The target is a DUF1993 domain-containing protein from Alphaproteobacteria.

Target sequence: MTVSLHTAVVGTYQQMLPQLLWNLDKAEKHCTETGMSFDALGEARLAPDMWTLAKQISQSAHHSARAIEAVRKGSFSPDPDPIPSDLSLVRKEIKDAIVLVNAVQPGELDAIAHNDMQFRAGKYSMMFDVSDFLMTFSLPNFYFHVTTTYNILRTNGVQLGKADFIGFMRNRK

Starting nanobody, numbered sequentially along the chain: DVQLVESGGGLVQPGGSLRLSCAASESLSSLNLVAWYRQGPGEQRELVAVILNTGEALYADSVKGRFTISRDNAKNMVYLLMSNLRPEDTAVYYCNRTNKPPWGQGTQVTVSS

Modelled complex:
Amino acid sequence: MTVSLHTAVVGTYQQMLPQLLWNLDKAEKHCTETGMSFDALGEARLAPDMWTLAKQISQSAHHSARAIEAVRKGSFSPDPDPIPSDLSLVRKEIKDAIVLVNAVQPGELDAIAHNDMQFRAGKYSMMFDVSDFLMTFSLPNFYFHVTTTYNILRTNGVQLGKADFIGFMRNRK
Amino acid sequence: DVQLVESGGGLVQPGGSLRLSCAASESLSSLNLVAWYRQGPGEQRELVAVILNTGEALYADSVKGRFTISRDNAKNMVYLLMSNLRPEDTAVYYCNRTNKPPWGQGTQVTVSS
């Protein structure tokens, strides 16, 4: 028996995307309690050369729901859209991603696992199998952005622990 | 395992209302989400609605404005209130967390005059 792409990929997004909203709710509560501006928190960065909190969250959707849309079409590109500083728009993006991810049919990704998949960035392009794209490009980027989101919130005083990041595990009982 | 048991289905006329229930074997507050899916005759199972651990409800476009998902943490229950029902809402309804097995028995909703 092998692990399906659905379990490995879609299951991960289903587990982690709700936690982004959960952590944002805790961040908003923190801002209310401390007098910190929630919009200003959206501009926070882990380092000067890293993206803002708002962009990190948006990139989590780009490397989850948009990755699914992309493998259906056969190509993926870096996010071309300007990232608004308004966390309410980014929150909506994550909500839409949750709906998309939870609607993916079991077996859908496995059926296209060996289809050609092109990454395009300006003049540069790379070819993948769909499975390799999801496992070696999309998932590592997804984890990077959700982790960076968590860390920005932590360094700004939001009371988060590992359980807020992981959420409900798919453990045997 | 978290076990989810569906109930509350039945026969109803077009335009009618029905409330489905999903009983959870574990505390709802520990689950990231619970969702309702449905499978009509000869169709694939499709997403209907999601209730998040934040308490926020999300819906598929086909049911927006007609269905309401909610939860009662004290009773470990998730509900789907269906209003203005149409024949195309006829399906077996399932609650699930991951859109994969194990599935419950489901509960049949039939909308017919």

All structures and effects on binding described here are computed predictions, best read as plausible estimates rather than measurements.

The mutant combining N32Y in CDR1 with Y59R in CDR2 underperforms the starting sequence in silico by a wide margin. Binder N32 originally hydrogen-bonds to the backbone of target Q15 and F168 and rests against P18 and G167, while binder Y59 only grazes target V99. The mutant has no reliable pose. Tyrosine may crowd the site around position 32, but the two changes cannot be separated.

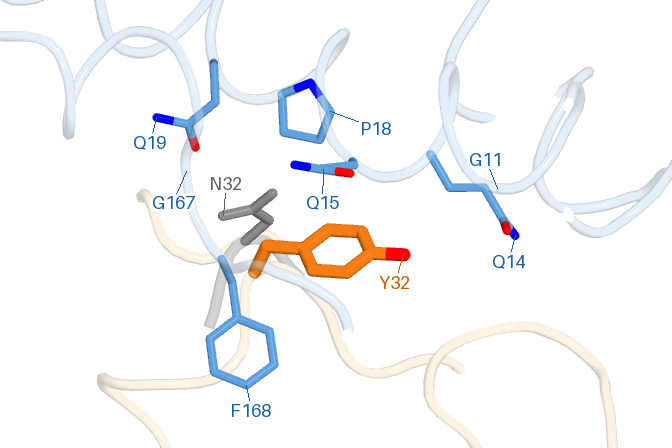
N32Y near target Q15, P18, G167 and F168, with the old side chain gray, the new one orange and target residues blue. Each close-up shows one of several predicted models, with close polar atoms joined by dashes; the description keeps to bonds found in a majority of the models.

Pairing T54V with L58D, both in CDR2, is expected to hurt binding severely. In the parent sequence, T54 lies against target L21 and W22, and L58 against target K95, I98 and V99. The mutant cannot be placed confidently, possibly because aspartate brings a charge into a largely nonpolar contact.

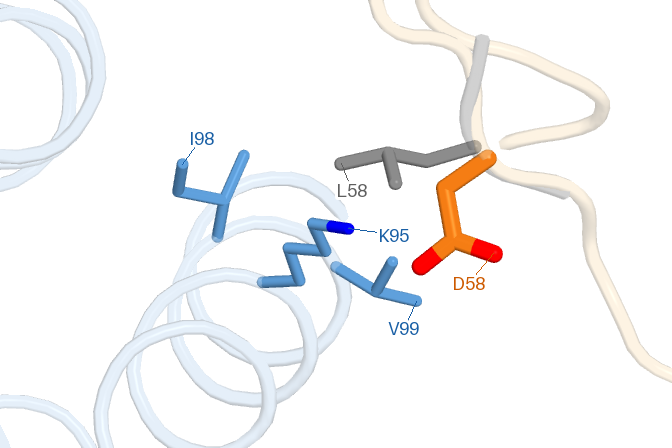
L58D laid onto the parent pose, with target K95, I98 and V99.

L52Y in CDR2 together with K100Y in CDR3 also underperforms badly in silico. Binder L52 normally meets target I98, and K100 just reaches target T7. No dependable complex emerges with the two tyrosines, so it is unclear whether one or both rings fit poorly.

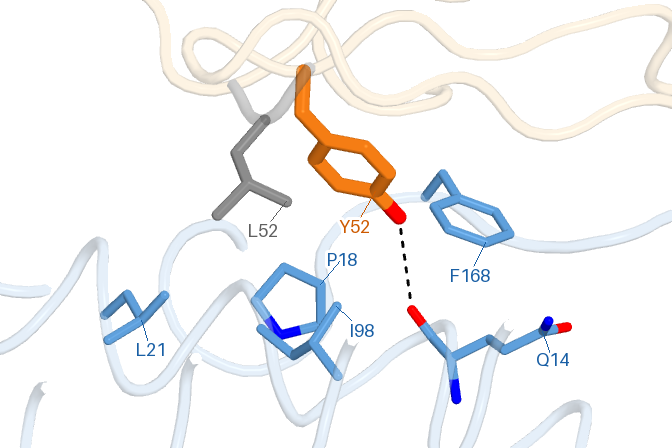
L52Y with target P18, L21 and I98.

With N53M in CDR2 and N99K in CDR3, a large loss of binding is expected. M53 forms no lasting contact, whereas N53 hydrogen-bonds to target Q19 and touches W22. Binder N99 hydrogen-bonds to the target V104 backbone and touches P106, but K99 lies against target R170 instead. Binder T98 gains packing against target Q14 while binder L52 leaves target I98, suggesting a shifted interface.

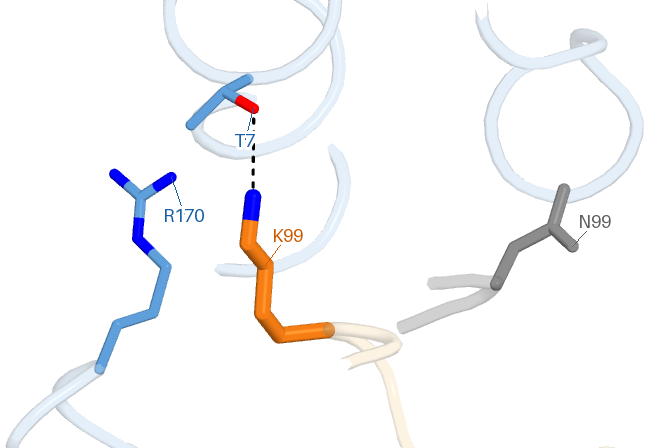
N99K with target T7 and R170, the old binder laid onto the new pose.

L58W alone is expected to hurt considerably. Leucine fits against target K95, I98 and V99, whereas tryptophan leaves the binding mode uncertain. Both are hydrophobic, so the larger size or flat shape of the indole is the likely problem.

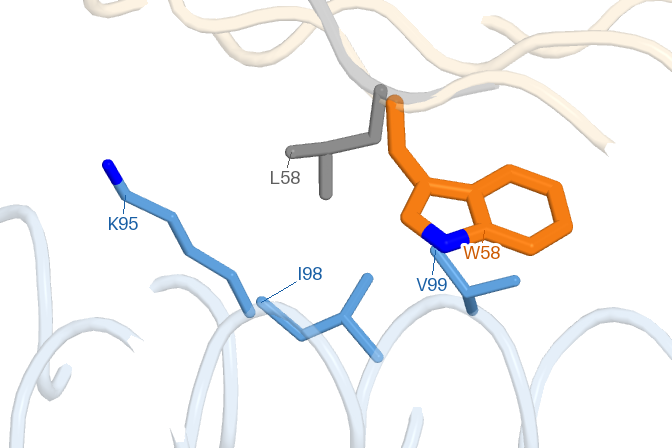
L58W laid onto the parent pose, with target K95, I98 and V99.

The N32M and L58W mutant falls far below the parent sequence in silico. Methionine lacks the amide that N32 offers the target backbone, and again no trustworthy pose results. Because L58W has this effect alone, little can be concluded about N32M.

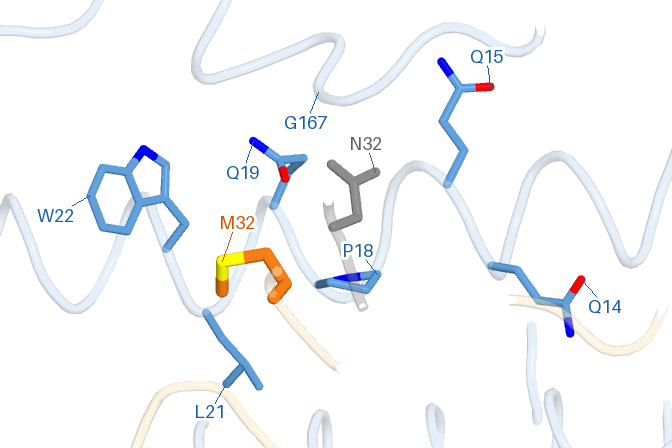
N32M with target Q15, P18, W22 and G167.

T54S outperforms the starting sequence in silico. Threonine contacts target L21 and W22, while serine, lacking the methyl group, only brushes W22. Nearby, binder N32 moves its hydrogen bond from the backbone of target Q15 to that of Q14 and leaves P18 and G167, and binder N53 settles against target F168. The smaller residue may let the loops seat differently, though the contacts do not clearly explain the gain. This mutant becomes the parent sequence.

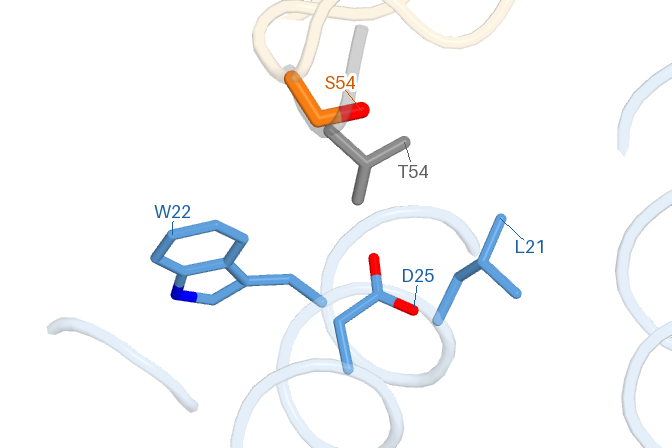
T54S with target L21, W22 and D25.

Adding N53L and N99R is expected to hurt substantially. L53 preserves the contact with target F168. R99 keeps the hydrogen bond to the target V104 backbone, adds one to Q105 and lies along V104 to P106. However, binder N32 loses its bond to target Q14, and binder L52 its contact with target I98. The local gains may come at the cost of fit elsewhere.

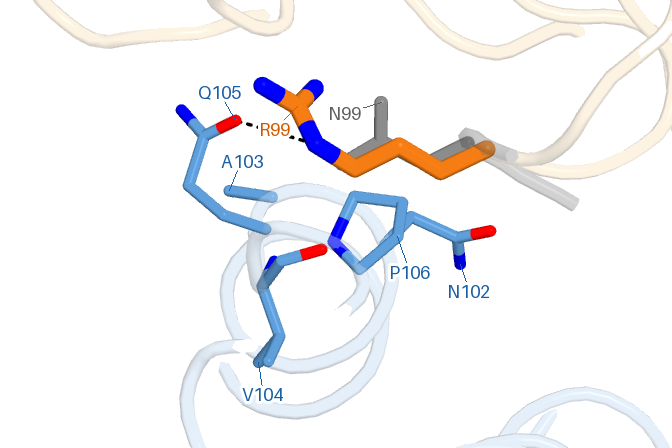
N99R with target V104, Q105 and P106.

S29Y in CDR1 underperforms the parent sequence in silico. Like serine, tyrosine only skims target F168, so the ring adds no real packing. Binder N32 trades its hydrogen bond to the target Q14 backbone for one to the F168 backbone, and binder N53 loses F168, which points to an indirect effect on loop placement.

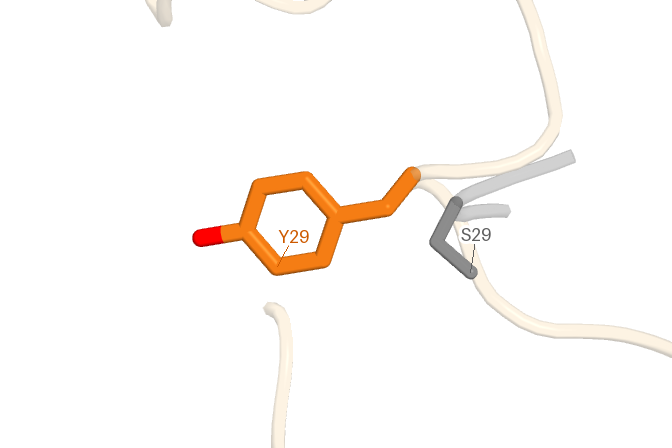
S29Y, with no target residue close enough to be drawn.

Y59F with the CDR3 change T98I is expected to hurt markedly. Position 59 remains in marginal contact with target V99, and I98 of the binder presses on target Q14 where threonine only grazes H6 and Q14. Binder N32 switches from the target Q14 backbone to those of Q15 and F168, and binder N53 again leaves F168. The cost cannot be assigned to either change.

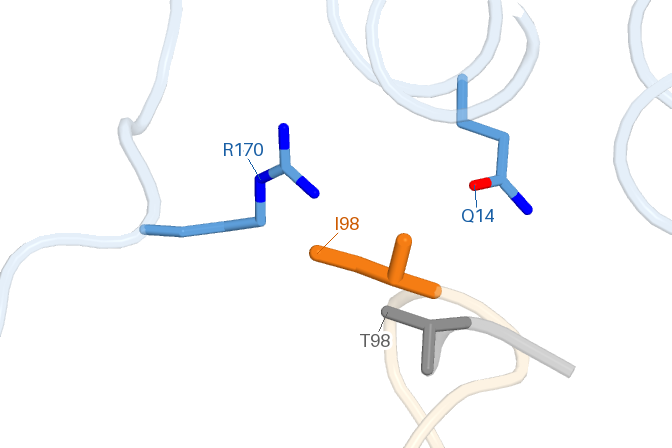
T98I with target Q14 and R170.

The combination of L31E in CDR1 and L52I underperforms in silico. E31 replaces a faint contact with target F168 by a salt bridge to K173. I52 keeps target P18 but exchanges I98 for L21. Binder S30 gains packing with target F168, and binder N32 shifts from target Q14 toward Q15 and F168. A salt bridge to a flexible terminal lysine may be too weak to offset these rearrangements.

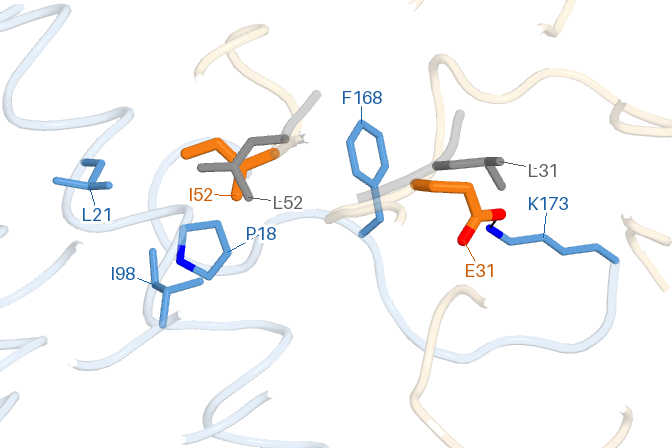
L52I and L31E with target P18, L21, I98, F168 and K173.

On its own, E56F in CDR2 is expected to hurt greatly. Glutamate lies along target K95 and forms a salt bridge with it. Phenylalanine cannot pair with that charge, and the mutant finds no convincing pose. This suggests that the acid matters, although the added bulk may also contribute.

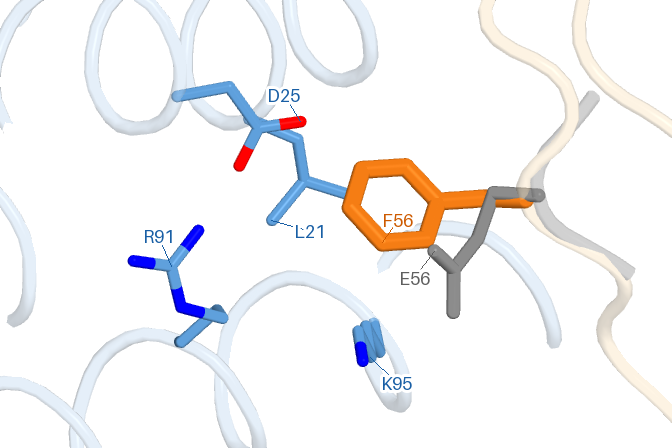
E56F with target L21, D25, R91 and K95.

S30L in CDR1 combined with L58V strongly underperforms in silico. Serine grazes target F168, and leucine does little more, also brushing K173. The shorter V58 retains target K95 and V99 but misses I98, which binder L52 loses too. Binder E56 ends up near the like charge of target D25. CDR2 thus appears to sit less well against the helical surface.

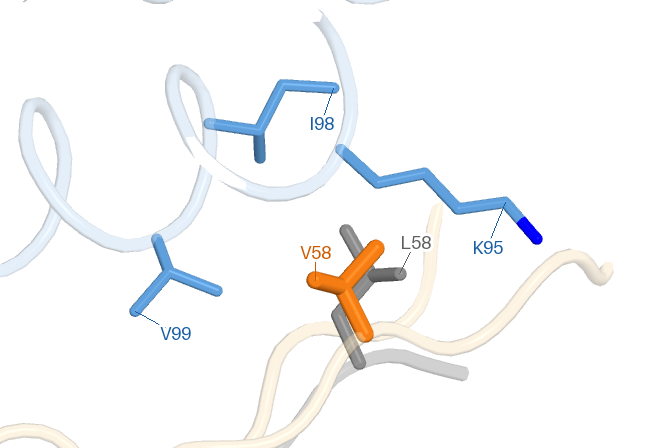
L58V with target K95, I98 and V99.

A steep drop in binding is expected from L58F with N99L, and the resulting pose is too uncertain to interpret. An aromatic ring again replaces the leucine that meets target K95, I98 and V99, while L99 lacks the amide that bonds to the target V104 backbone. Either could be responsible.

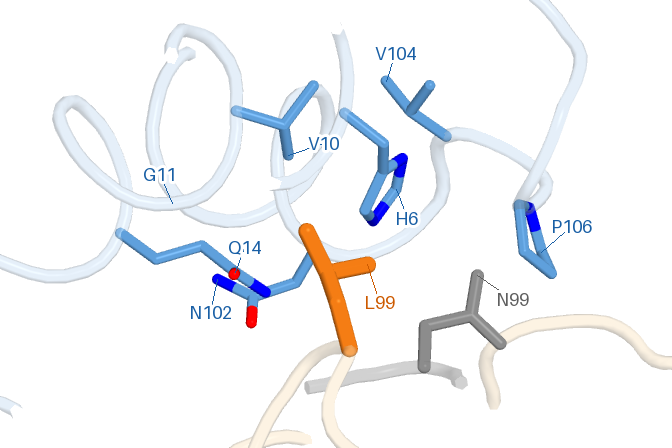
N99L laid onto the parent pose, with target N102, V104 and P106.

N32H with the CDR3 change R97E performs about as well as the parent sequence in silico. H32 keeps the hydrogen bond to the target Q14 backbone and the F168 contact, and adds Q15 and P18. E97 forms a salt bridge with target K173, where arginine only brushes Q14 and N102. Binder S30, T98 and N99 also gain contacts, with target K173, Q14 and P106 respectively. These additions bring no net benefit, for reasons the contacts do not reveal, and neither change is kept.

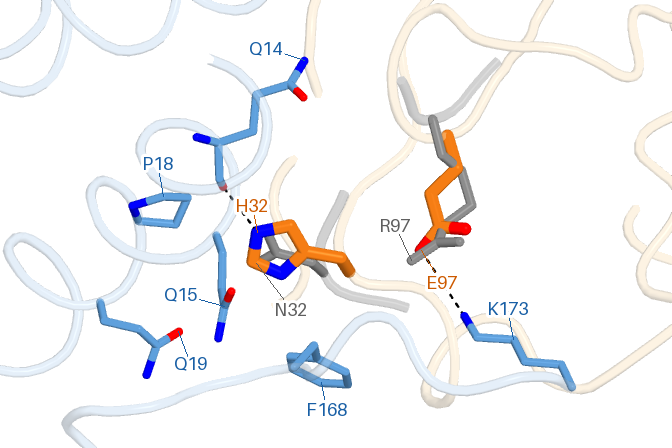
N32H and R97E with target Q14, Q15, P18, F168 and K173.

S30L alone is expected to make little difference and is not retained. Leucine stays at the rim, lightly touching target F168 and K173, much as serine touches F168. This implicates L58V in the large loss seen when the two changes are combined.

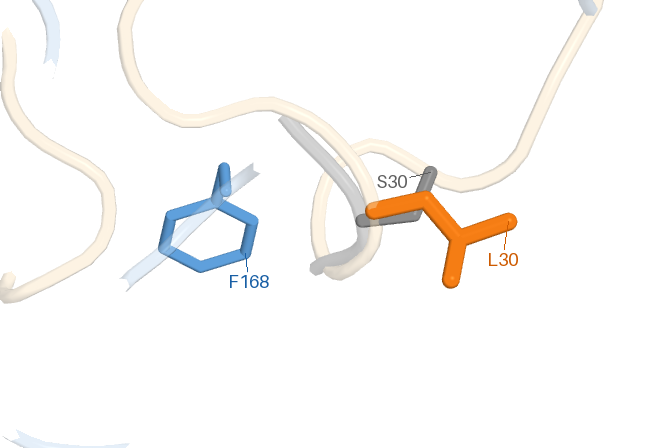
S30L with target F168.

The CDR1 pair S30G and L31I underperforms heavily in silico. G30 remains close to target F168, while I31 loses the light contact that leucine makes there. Binder N32 moves from target Q14 to Q15, G167 and the F168 backbone, and binder N53 lets go of F168. A flexible glycine beside a β-branched residue may reshape the loop.

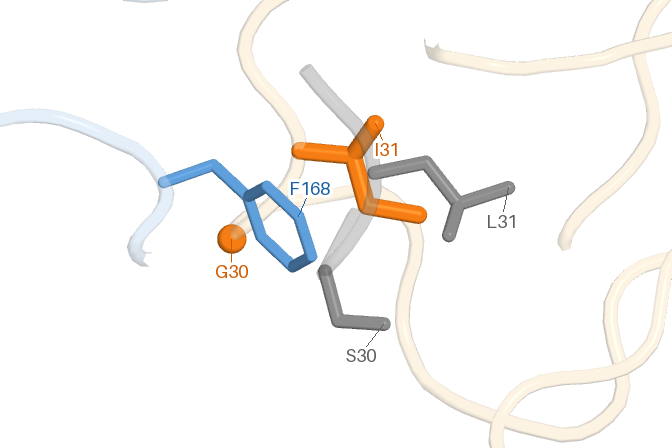
S30G and L31I with target F168.

N32G together with K100L is expected to help binding. Glycine gives up the hydrogen bond to the target Q14 backbone and keeps only slight contact with F168. L100 replaces the lysine's hydrogen bond to target T7 with packing against H6 and P106. Binder S54 now rests on target W22, the binder T98 backbone bonds to target Q14, and binder N99 gains target P106. Less bulk in CDR1 and a nonpolar contact in CDR3 may allow closer seating, but neither change is tested alone. Both are kept.

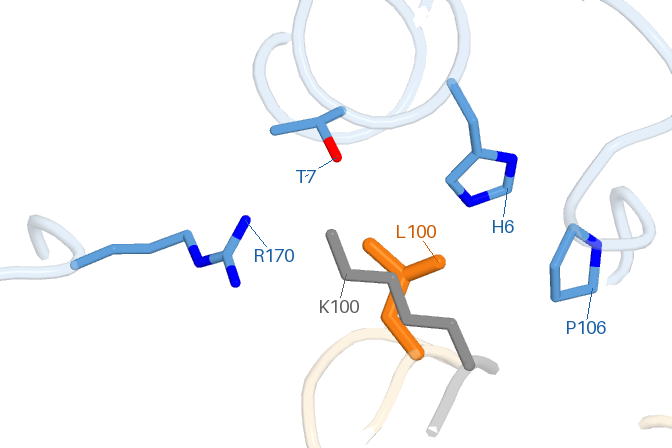
K100L with target H6, T7, P106 and R170.

The best design therefore carries N32G, T54S and K100L. It far outperforms the starting sequence in silico, and its predicted interface is confident.

Final sequence: DVQLVESGGGLVQPGGSLRLSCAASESLSSLGLVAWYRQGPGEQRELVAVILNSGEALYADSVKGRFTISRDNAKNMVYLLMSNLRPEDTAVYYCNRTNLPPWGQGTQVTVSS

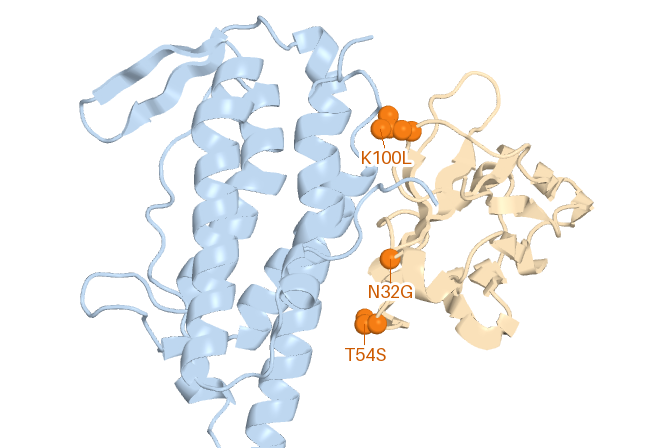
The final complex, with the target pale blue, the binder pale orange and side chains that differ from the start shown as orange spheres.

Against this target, the predictions favor medium-sized aliphatic residues along the helical surface: binder L58 on target K95, I98 and V99, and binder L52 on target P18 and I98. They also favor an acid at binder position 56, opposite target K95, and a small serine at 54, beside target W22. In CDR3, the preferred arrangement has binder T98 bonding to target Q14, N99 to the target V104 backbone, and L100 against target H6 and P106. Support for glycine at 32 and leucine at 100 is joint, and positions 52, 98 and 99 are only tested in paired changes. Binder N53 touches target F168, and the unvaried framework residues Y37, Q44, R45 and L47 engage target V99, N102, A103 and Q105.

The predictions disfavor replacing binder L58, whether with an aromatic, a shorter or an acidic residue, as well as placing aromatic rings at 29 or 56. Mutants with long basic side chains at 99 also fare poorly, and those adding salt bridges to target K173 show no advantage. Overall, a close fit that preserves the CDR2 contacts appears to count for more than extra bulk or extra contacts.